The target was a Barstar (barnase inhibitor) domain-containing protein from Rhodococcus.

Target sequence: MFDPTDRDLFNEQRQRFDWSLLQNGNVYRYDTAFQLDSACTRLTDLGYLVHHIEAELWTTVADMHTAFANAMSFPAYYGRNLDAFNDVLRDVAMFDYGSDPTSSGTVLAIADYDTLAGIDRRTAGEVLDIFAFQARLAALYGHPMLCLAESTVTDYPPVGGRPVYFGSVWDVEPDPPAPFHEGDLVENVLQIYADETGASEYVAALNTVLTDTLTPLGRWQILDPVLASERTALFHAEHRPEPPPPGTQLWEIFIGLRGTGDHNLLGDQLVHVLSDTGIHFDQLITRFYAAGTEDRGQALSNYPDLRNPDNR

Starting minibinder: MSPLPVRATVIRDDDDDDDVLVRVIIKFGDDRDIRHVRGKPDDDDDDDVAKPRVRLPNGTPITIIIDLD

Co-folded model of the target and the binder:
Amino acid sequence: MFDPTDRDLFNEQRQRFDWSLLQNGNVYRYDTAFQLDSACTRLTDLGYLVHHIEAELWTTVADMHTAFANAMSFPAYYGRNLDAFNDVLRDVAMFDYGSDPTSSGTVLAIADYDTLAGIDRRTAGEVLDIFAFQARLAALYGHPMLCLAESTVTDYPPVGGRPVYFGSVWDVEPDPPAPFHEGDLVENVLQIYADETGASEYVAALNTVLTDTLTPLGRWQILDPVLASERTALFHAEHRPEPPPPGTQLWEIFIGLRGTGDHNLLGDQLVHVLSDTGIHFDQLITRFYAAGTEDRGQALSNYPDLRNPDNR
Amino acid sequence: MSPLPVRATVIRDDDDDDDVLVRVIIKFGDDRDIRHVRGKPDDDDDDDVAKPRVRLPNGTPITIIIDLD
Repeated sequence: MFDPTDRDLFNEQRQRFDWSLLQNGNVYRYDTAFQLDSACTRLTDLGYLVHHIEAELWTTVADMHTAFANAMSFPAYYGRNLDAFNDVLRDVAMFDYGSDPTSSGTVLAIADYDTLAGIDRRTAGEVLDIFAFQARLAALYGHPMLCLAESTVTDYPPVGGRPVYFGSVWDVEPDPPAPFHEGDLVENVLQIYADETGASEYVAALNTVLTDTLTPLGRWQILDPVLASERTALFHAEHRPEPPPPGTQLWEIFIGLRGTGDHNLLGDQLVHVLSDTGIHFDQLITRFYAAGTEDRGQALSNYPDLRNPDNR
Repeated sequence: MSPLPVRATVIRDDDDDDDVLVRVIIKFGDDRDIRHVRGKPDDDDDDDVAKPRVRLPNGTPITIIIDLD
């Protein structure tokens, strides 16, 4: 329970994930299953009772009522309509069933809520509004209640007098593996400040230190240094934490790879090697070009050592 | 409010205590590119925040604000 009479405790409580939601309402939507699941995990770790429901296989509103009744232990007399839903949520708010007074609060989490919105959009909005209404009552019982719906619908009618807002996201979804396929190209661009001699020496250093890392990954080529465009140089200089070193210009060093493995990790591998060998850079850009695309063909045309005889 | 099409992860540089290196993934339509950008706190009293700056593929500048705590 949030306790404003204990200043140190209350300051800690205000930094919690549940505070980030409860301060702005009781009903939220998330775009993805990962976002919903990570929110539910954080609330479980805070002691919330979480009712996690999957709407994916629903075909009727009756399926919704069955799922709610099973998850929240509605009594056998549950009338399976929205007036009845309003009444049983009041009982949940009052700790009669479907909630636990020893818990931190109650969460109704609904995966694939767009399924219900597709079956009956009005009912989908009314379910959320009924929840918000009873969550207000729950507050008088010291009972935080949250409804979290995985939904891409942005135009539900107001819920508790407010839009259905996007919920707090405190967790980063890991990127899926991104394997190279035959003919794919990754281009890395190192941006550095140097004079012309320094830029040439930088490329020589890259060939020396990157060979053992790149060669096992596939076919690769480092191009001669190219001055950055005026627009790129101005942007870089204006947004750099410190002024560019005197007497230098911004150079771009292009490294093409037709490789193997997870191309999302290539930038990190390069950064690791450059750090270990003491080679500095201002920015590294890693860009993927899928085989068969016009953009890949254009980028590949700059790398004579990577082209095949049939331009594939 | 939808999330931004940009993700950022702090990667610490073993050789530089004043700078953080930030891995930024930019998703713009079907395109993706990845940036490794220096983010350094200003000399102001708010040293717990790194503000790396990147330009989206369409040329739009953005600043990413990272709480280092």

All structures and binding outcomes described here were predicted by computation, not observed experimentally.

The first variant carried Arg38Ser in binder strand 3. The starting design, the first parent, had no reliable placement on the target, so Arg38 had no assignable contacts. Given this change, the model expected diminished binding. The variant also lacked a clear placement, leaving the result unexplained.

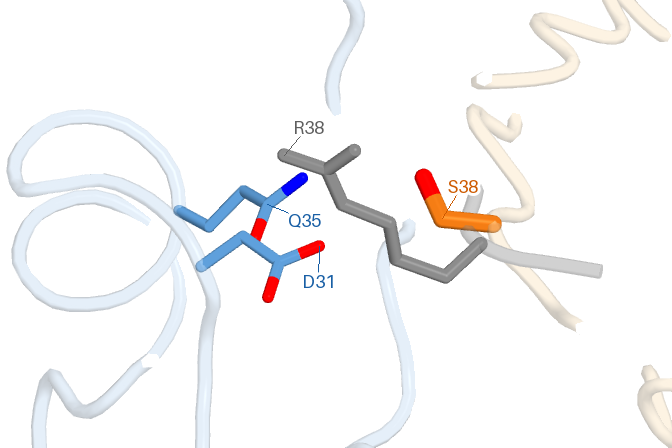
Arg38Ser near target Asp31 and Gln35, with the old side chain gray, the new one orange and target residues blue. Dashes in these pictures mark polar contacts in a single prediction; only those that persist from model to model count as bonds in the text.

Arg32Val/Asp33Ser removed two neighboring charges from strand 3, neither with a known partner. The variant's predicted grip loosened. It found no definite position from which to read a cause.

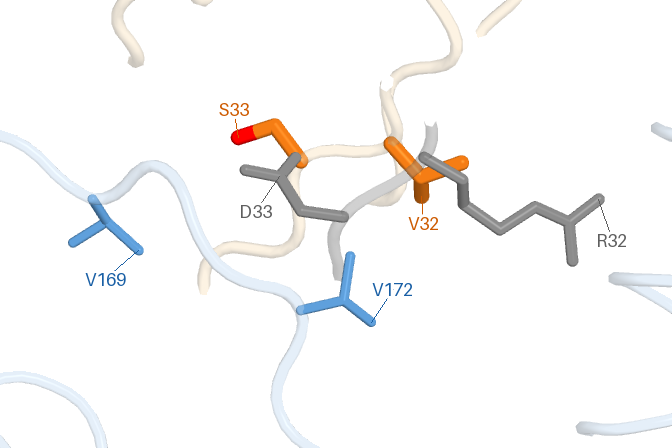
Arg32Val/Asp33Ser with target Val169 and Val172.

Arg32Leu/His36Ile made two strand 3 residues hydrophobic, again with no established contacts to lose. Judged against the parent, its modelled hold was looser. The docking remained too uncertain to say why.

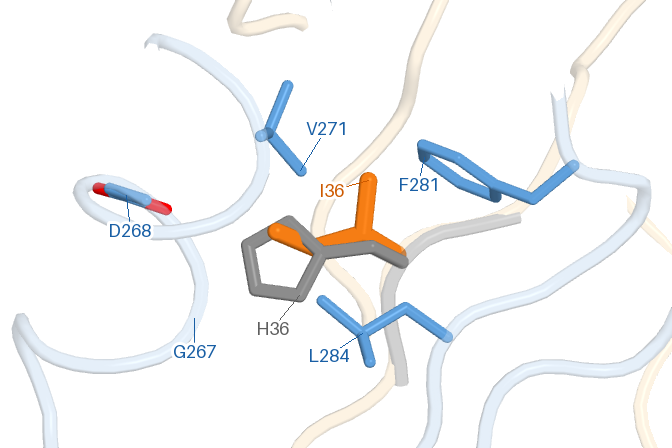
His36Ile with target Gly267, Asp268, Val271, Phe281 and Leu284.

Arg7Leu/Arg35Glu replaced arginines in strands 1 and 3, whose partners were likewise unknown. The model expected weaker binding. No dependable interface emerged.

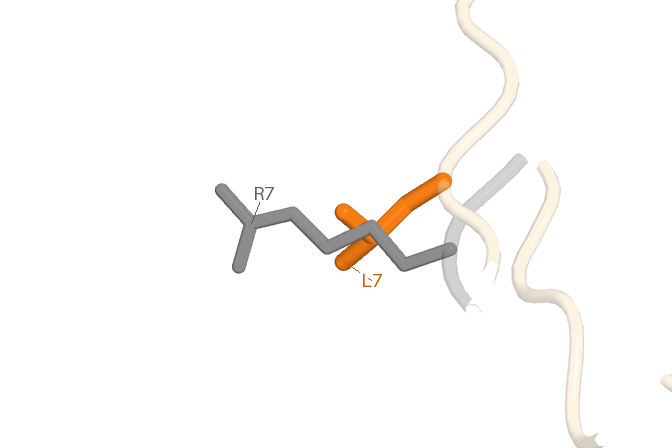
Arg7Leu, with no target residue close enough to draw.

Val37Lys/Gly59Glu put charges into strands 3 and 5, at positions without defined contacts. The computed grip slackened, and the binder's placement stayed unresolved.

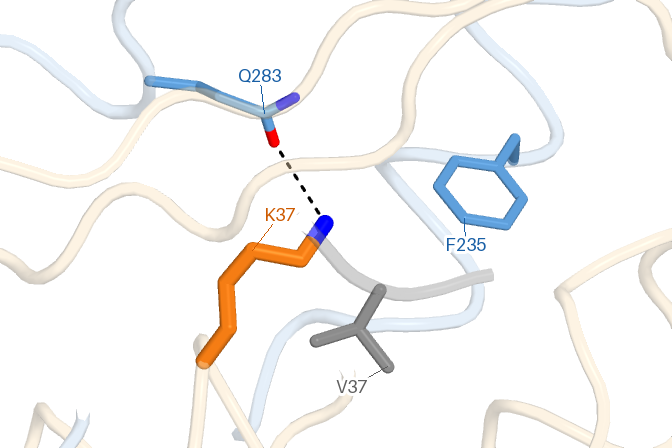
Val37Lys with target Phe235 and Gln283.

Lys27Arg/Asp33Glu/Pro41Ile/Arg53Ser altered strands 2, 3 and 4 and a loop of the still unplaced starting design. Its predicted hold was firmer, and it became the parent. The binder now docked clearly, with strand 3 pairing against the target strand containing Leu284. Binder Glu33 formed a salt bridge with target Arg287, and binder Ser53 rested against target His239, while the other two new residues made no lasting contact. Glutamate's extra reach may have helped, but no change was tested alone.

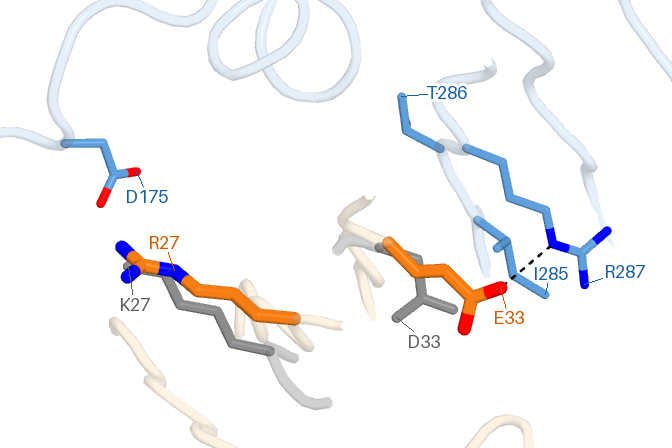
Asp33Glu and Lys27Arg with target Asp175, Ile285, Thr286 and Arg287.

Arg7Glu/Leu21Pro/His36Trp/Pro57Lys came next. Binder Arg7 had paired with target Asp175, and Leu21 in binder strand 2 had touched target Val271 and Phe281. Binder His36 had contacted target Gly267 and Val271 and hydrogen-bonded to target Asp268 and the Leu284 backbone, whereas Pro57, in a binder loop, had no regular partner. Given these changes, the model expected greatly diminished binding. The defined docking disappeared. Charge reversal beside an aspartate, proline within a strand and tryptophan's bulk were all plausible causes.

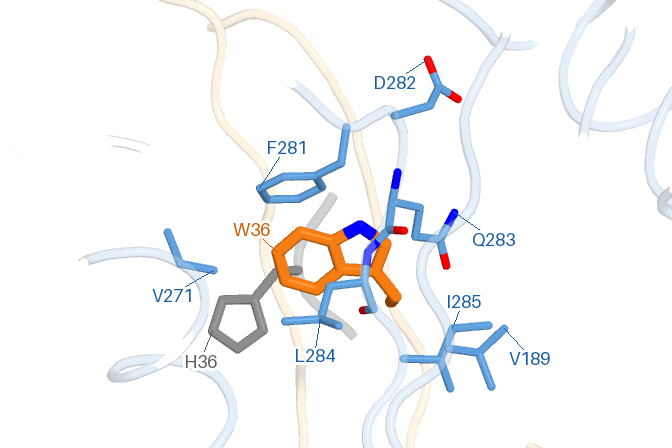
His36Trp with nearby target residues, including Val271, Phe281 and Leu284.

Ile25Trp/Glu33Arg replaced a strand 2 isoleucine that grazed target Asp175 and the glutamate paired with target Arg287. The predicted grip loosened sharply. No reliable placement remained, perhaps because arginine now faced arginine, although the large tryptophan could also have interfered.

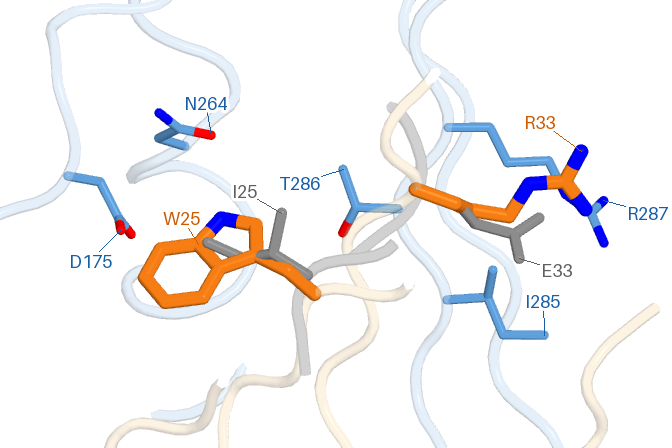
Ile25Trp/Glu33Arg with target Asp175, Asn264, Ile285, Thr286 and Arg287.

Arg32Ile/Arg35Phe exchanged two strand 3 arginines. The first had touched target His263 and hydrogen-bonded to target Asn264; the second had touched target Ile285 and hydrogen-bonded to target Gln283. Against the parent, the modelled hold was firmer, and both changes were kept. Binder Phe35 lay against target Ile285, while binder Ile32 brushed target Thr286, Arg287 and Phe288. Elsewhere, binder Arg7, Arg23 and Arg55 gained contacts with target Glu173, Asp268 and Thr232, respectively. Nonpolar side chains probably suited this partly hydrophobic target strand. Valine and leucine at binder position 32 had appeared in losing variants, but with different companion changes and an undocked parent.

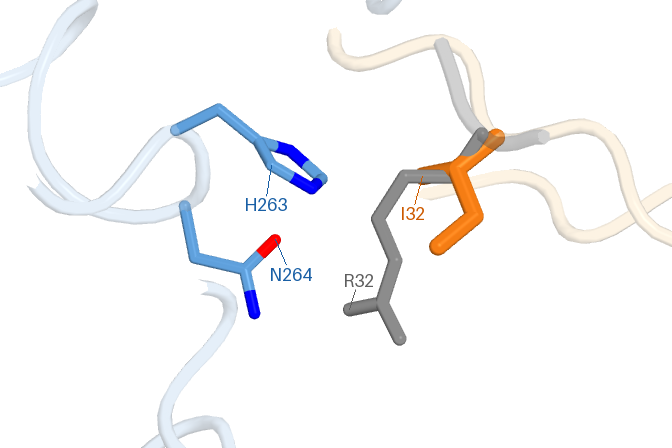
Arg32Ile with target His263 and Asn264.

Arg23Gln/Glu33Arg removed a strand 2 arginine that formed salt bridges with target Asp175 and Asp268, and again reversed the charge facing target Arg287. The model expected much poorer binding. The binder lost its clear position. Both variants containing Glu33Arg had thus fared badly, suggesting repulsion, though losing the salt bridges of binder Arg23 may have mattered too.

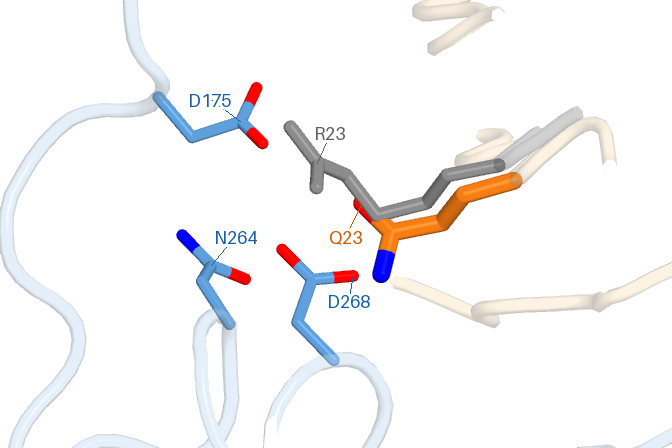
Arg23Gln with target Asp175, Asn264 and Asp268.

His36Tyr changed only the strand 3 histidine, which sat between the target helix bearing Gly267, Asp268 and Val271 and target Phe281 and Leu284. The predicted grip tightened, and this variant became the parent. Tyrosine kept the backbone pairing with target Leu284 and the hydrogen bond to target Asp268, and also pressed against that aspartate and bonded to its backbone. Its contacts no longer included target Phe281, and binder Arg7 lost its bond to target Glu173. A longer aromatic side chain tipped with a hydroxyl apparently fitted the helix better.

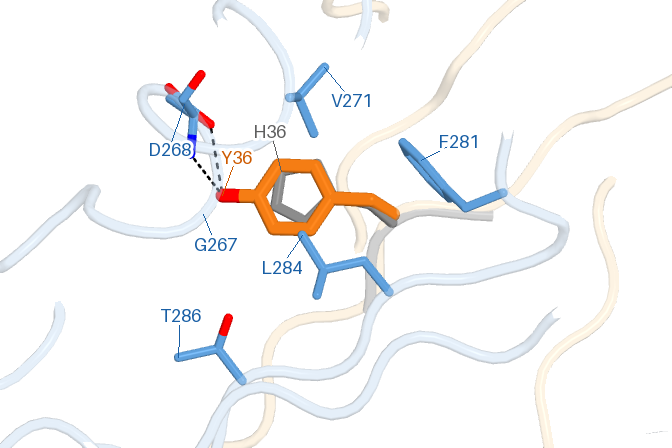
His36Tyr with target Gly267, Asp268, Val271, Phe281, Leu284 and Thr286.

Ile11Phe/Tyr36Arg replaced that tyrosine and a strand 1 isoleucine that only skimmed target Asp268. Compared with the parent, the computed hold was far looser. The docking became uncertain. Despite the nearby acid, arginine may have been unable to replace the ring's packing, but the added phenylalanine could have shared the blame.

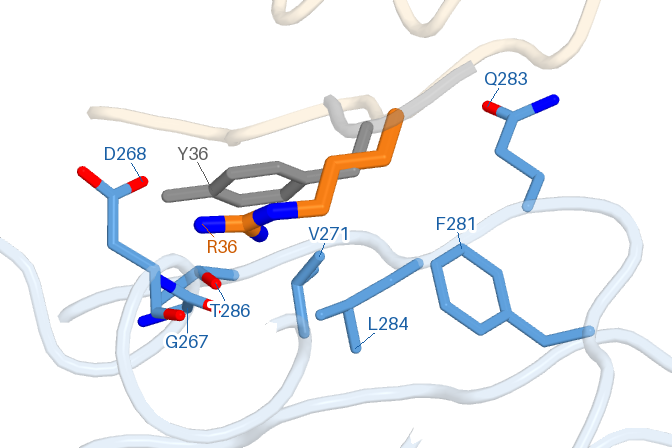
Tyr36Arg with surrounding target residues, including Asp268, Val271 and Leu284.

Pro5Asp/Arg55Leu changed a strand 1 proline without a stable contact and a strand 4 arginine. That arginine had touched target Phe235 and hydrogen-bonded to target Thr232, but lay near the like charge of target Arg231. Given this pair, the model expected improved binding, and both were carried forward. The binder shifted, with its Asp5 meeting target Val172 and its Leu55 resting on target Phe235. Binder Ser53 also reached that phenylalanine and gained a backbone hydrogen bond to target Gln283. Leucine plausibly relieved repulsion while preserving packing, although its contribution was not isolated.

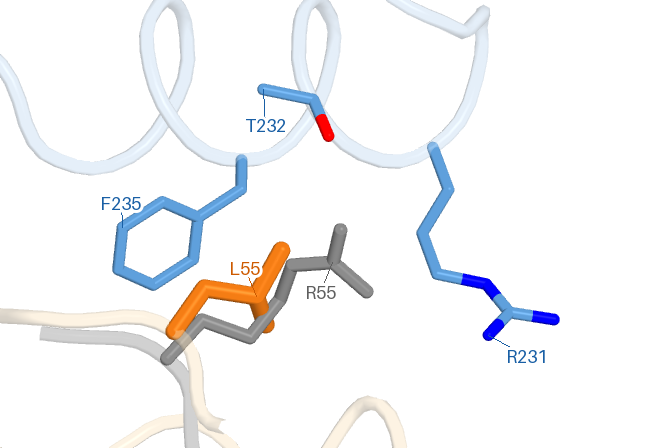
Arg55Leu with target Arg231, Thr232 and Phe235.

Asp19Ile/Pro57Lys altered strand 2 and a loop, where neither old residue consistently touched the target. The modelled grip tightened, and both changes were retained. In a shifted pose, binder Ile19 met target Pro241, and binder Lys57 lay along target Arg287 and hydrogen-bonded to target Tyr289. Binder Arg38 gained bonds to the backbone of target Phe281 and Asp282. These gains seemingly outweighed the costs: target Glu242 lost a salt bridge with binder Lys40 and now lay near binder Asp16, and binder Ser53 lost its bond to target Gln283. The result also suggested that Pro57Lys was not the main problem in the earlier variant containing it.

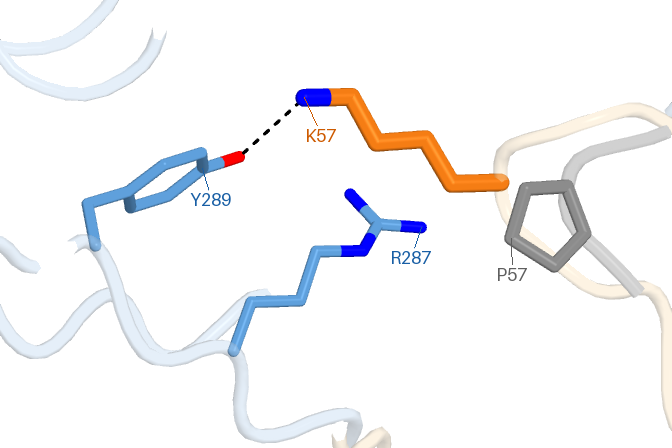
Pro57Lys with target Arg287 and Tyr289.

This last variant was the best overall, with a confidently modelled interface and predicted binding far better than the start's.

Final sequence: MSPLDVRATVIRDDDDDDIVLVRVIIRFGDDIEIFYVRGKIDDDDDDDVAKPSVLLKNGTPITIIIDLD

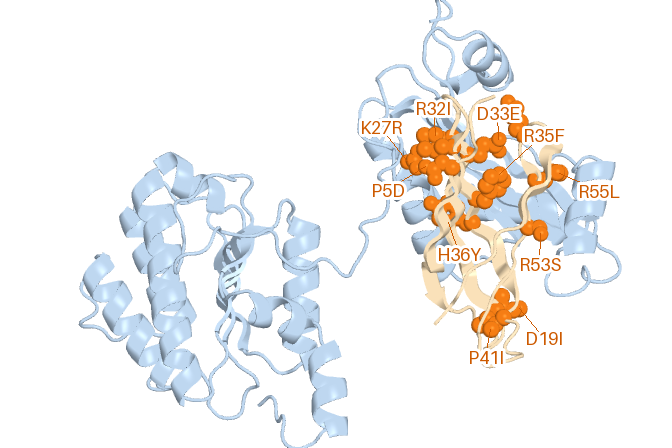
The final complex, with the target pale blue, the binder pale orange and side chains that differ from the start as orange spheres.

Overall, the predictions favored a binder whose strand 3 paired, through the backbone at positions 34 and 36, with target Thr286 and Leu284. Tyrosine at binder position 36, reaching target Asp268 and Val271, was the only improvement shown by a single change. Combined changes supported glutamate at 33 opposite target Arg287, and hydrophobic side chains at 32 and 35 against target Phe288 and Ile285.

Around that strand, the favored binder placed nonpolar residues at 19, 21 and 55 against target Pro241, Phe281 and Phe235. It offered arginines at 7, 23 and 27 to target Asp175 and Asp268, and lysine at 57 to target Tyr289. The predictions argued against positive charge at binder position 33, loss of the arginines at 7 or 23, proline at 21, tryptophan at 25, and tryptophan or arginine at 36, although each was tested only alongside other changes.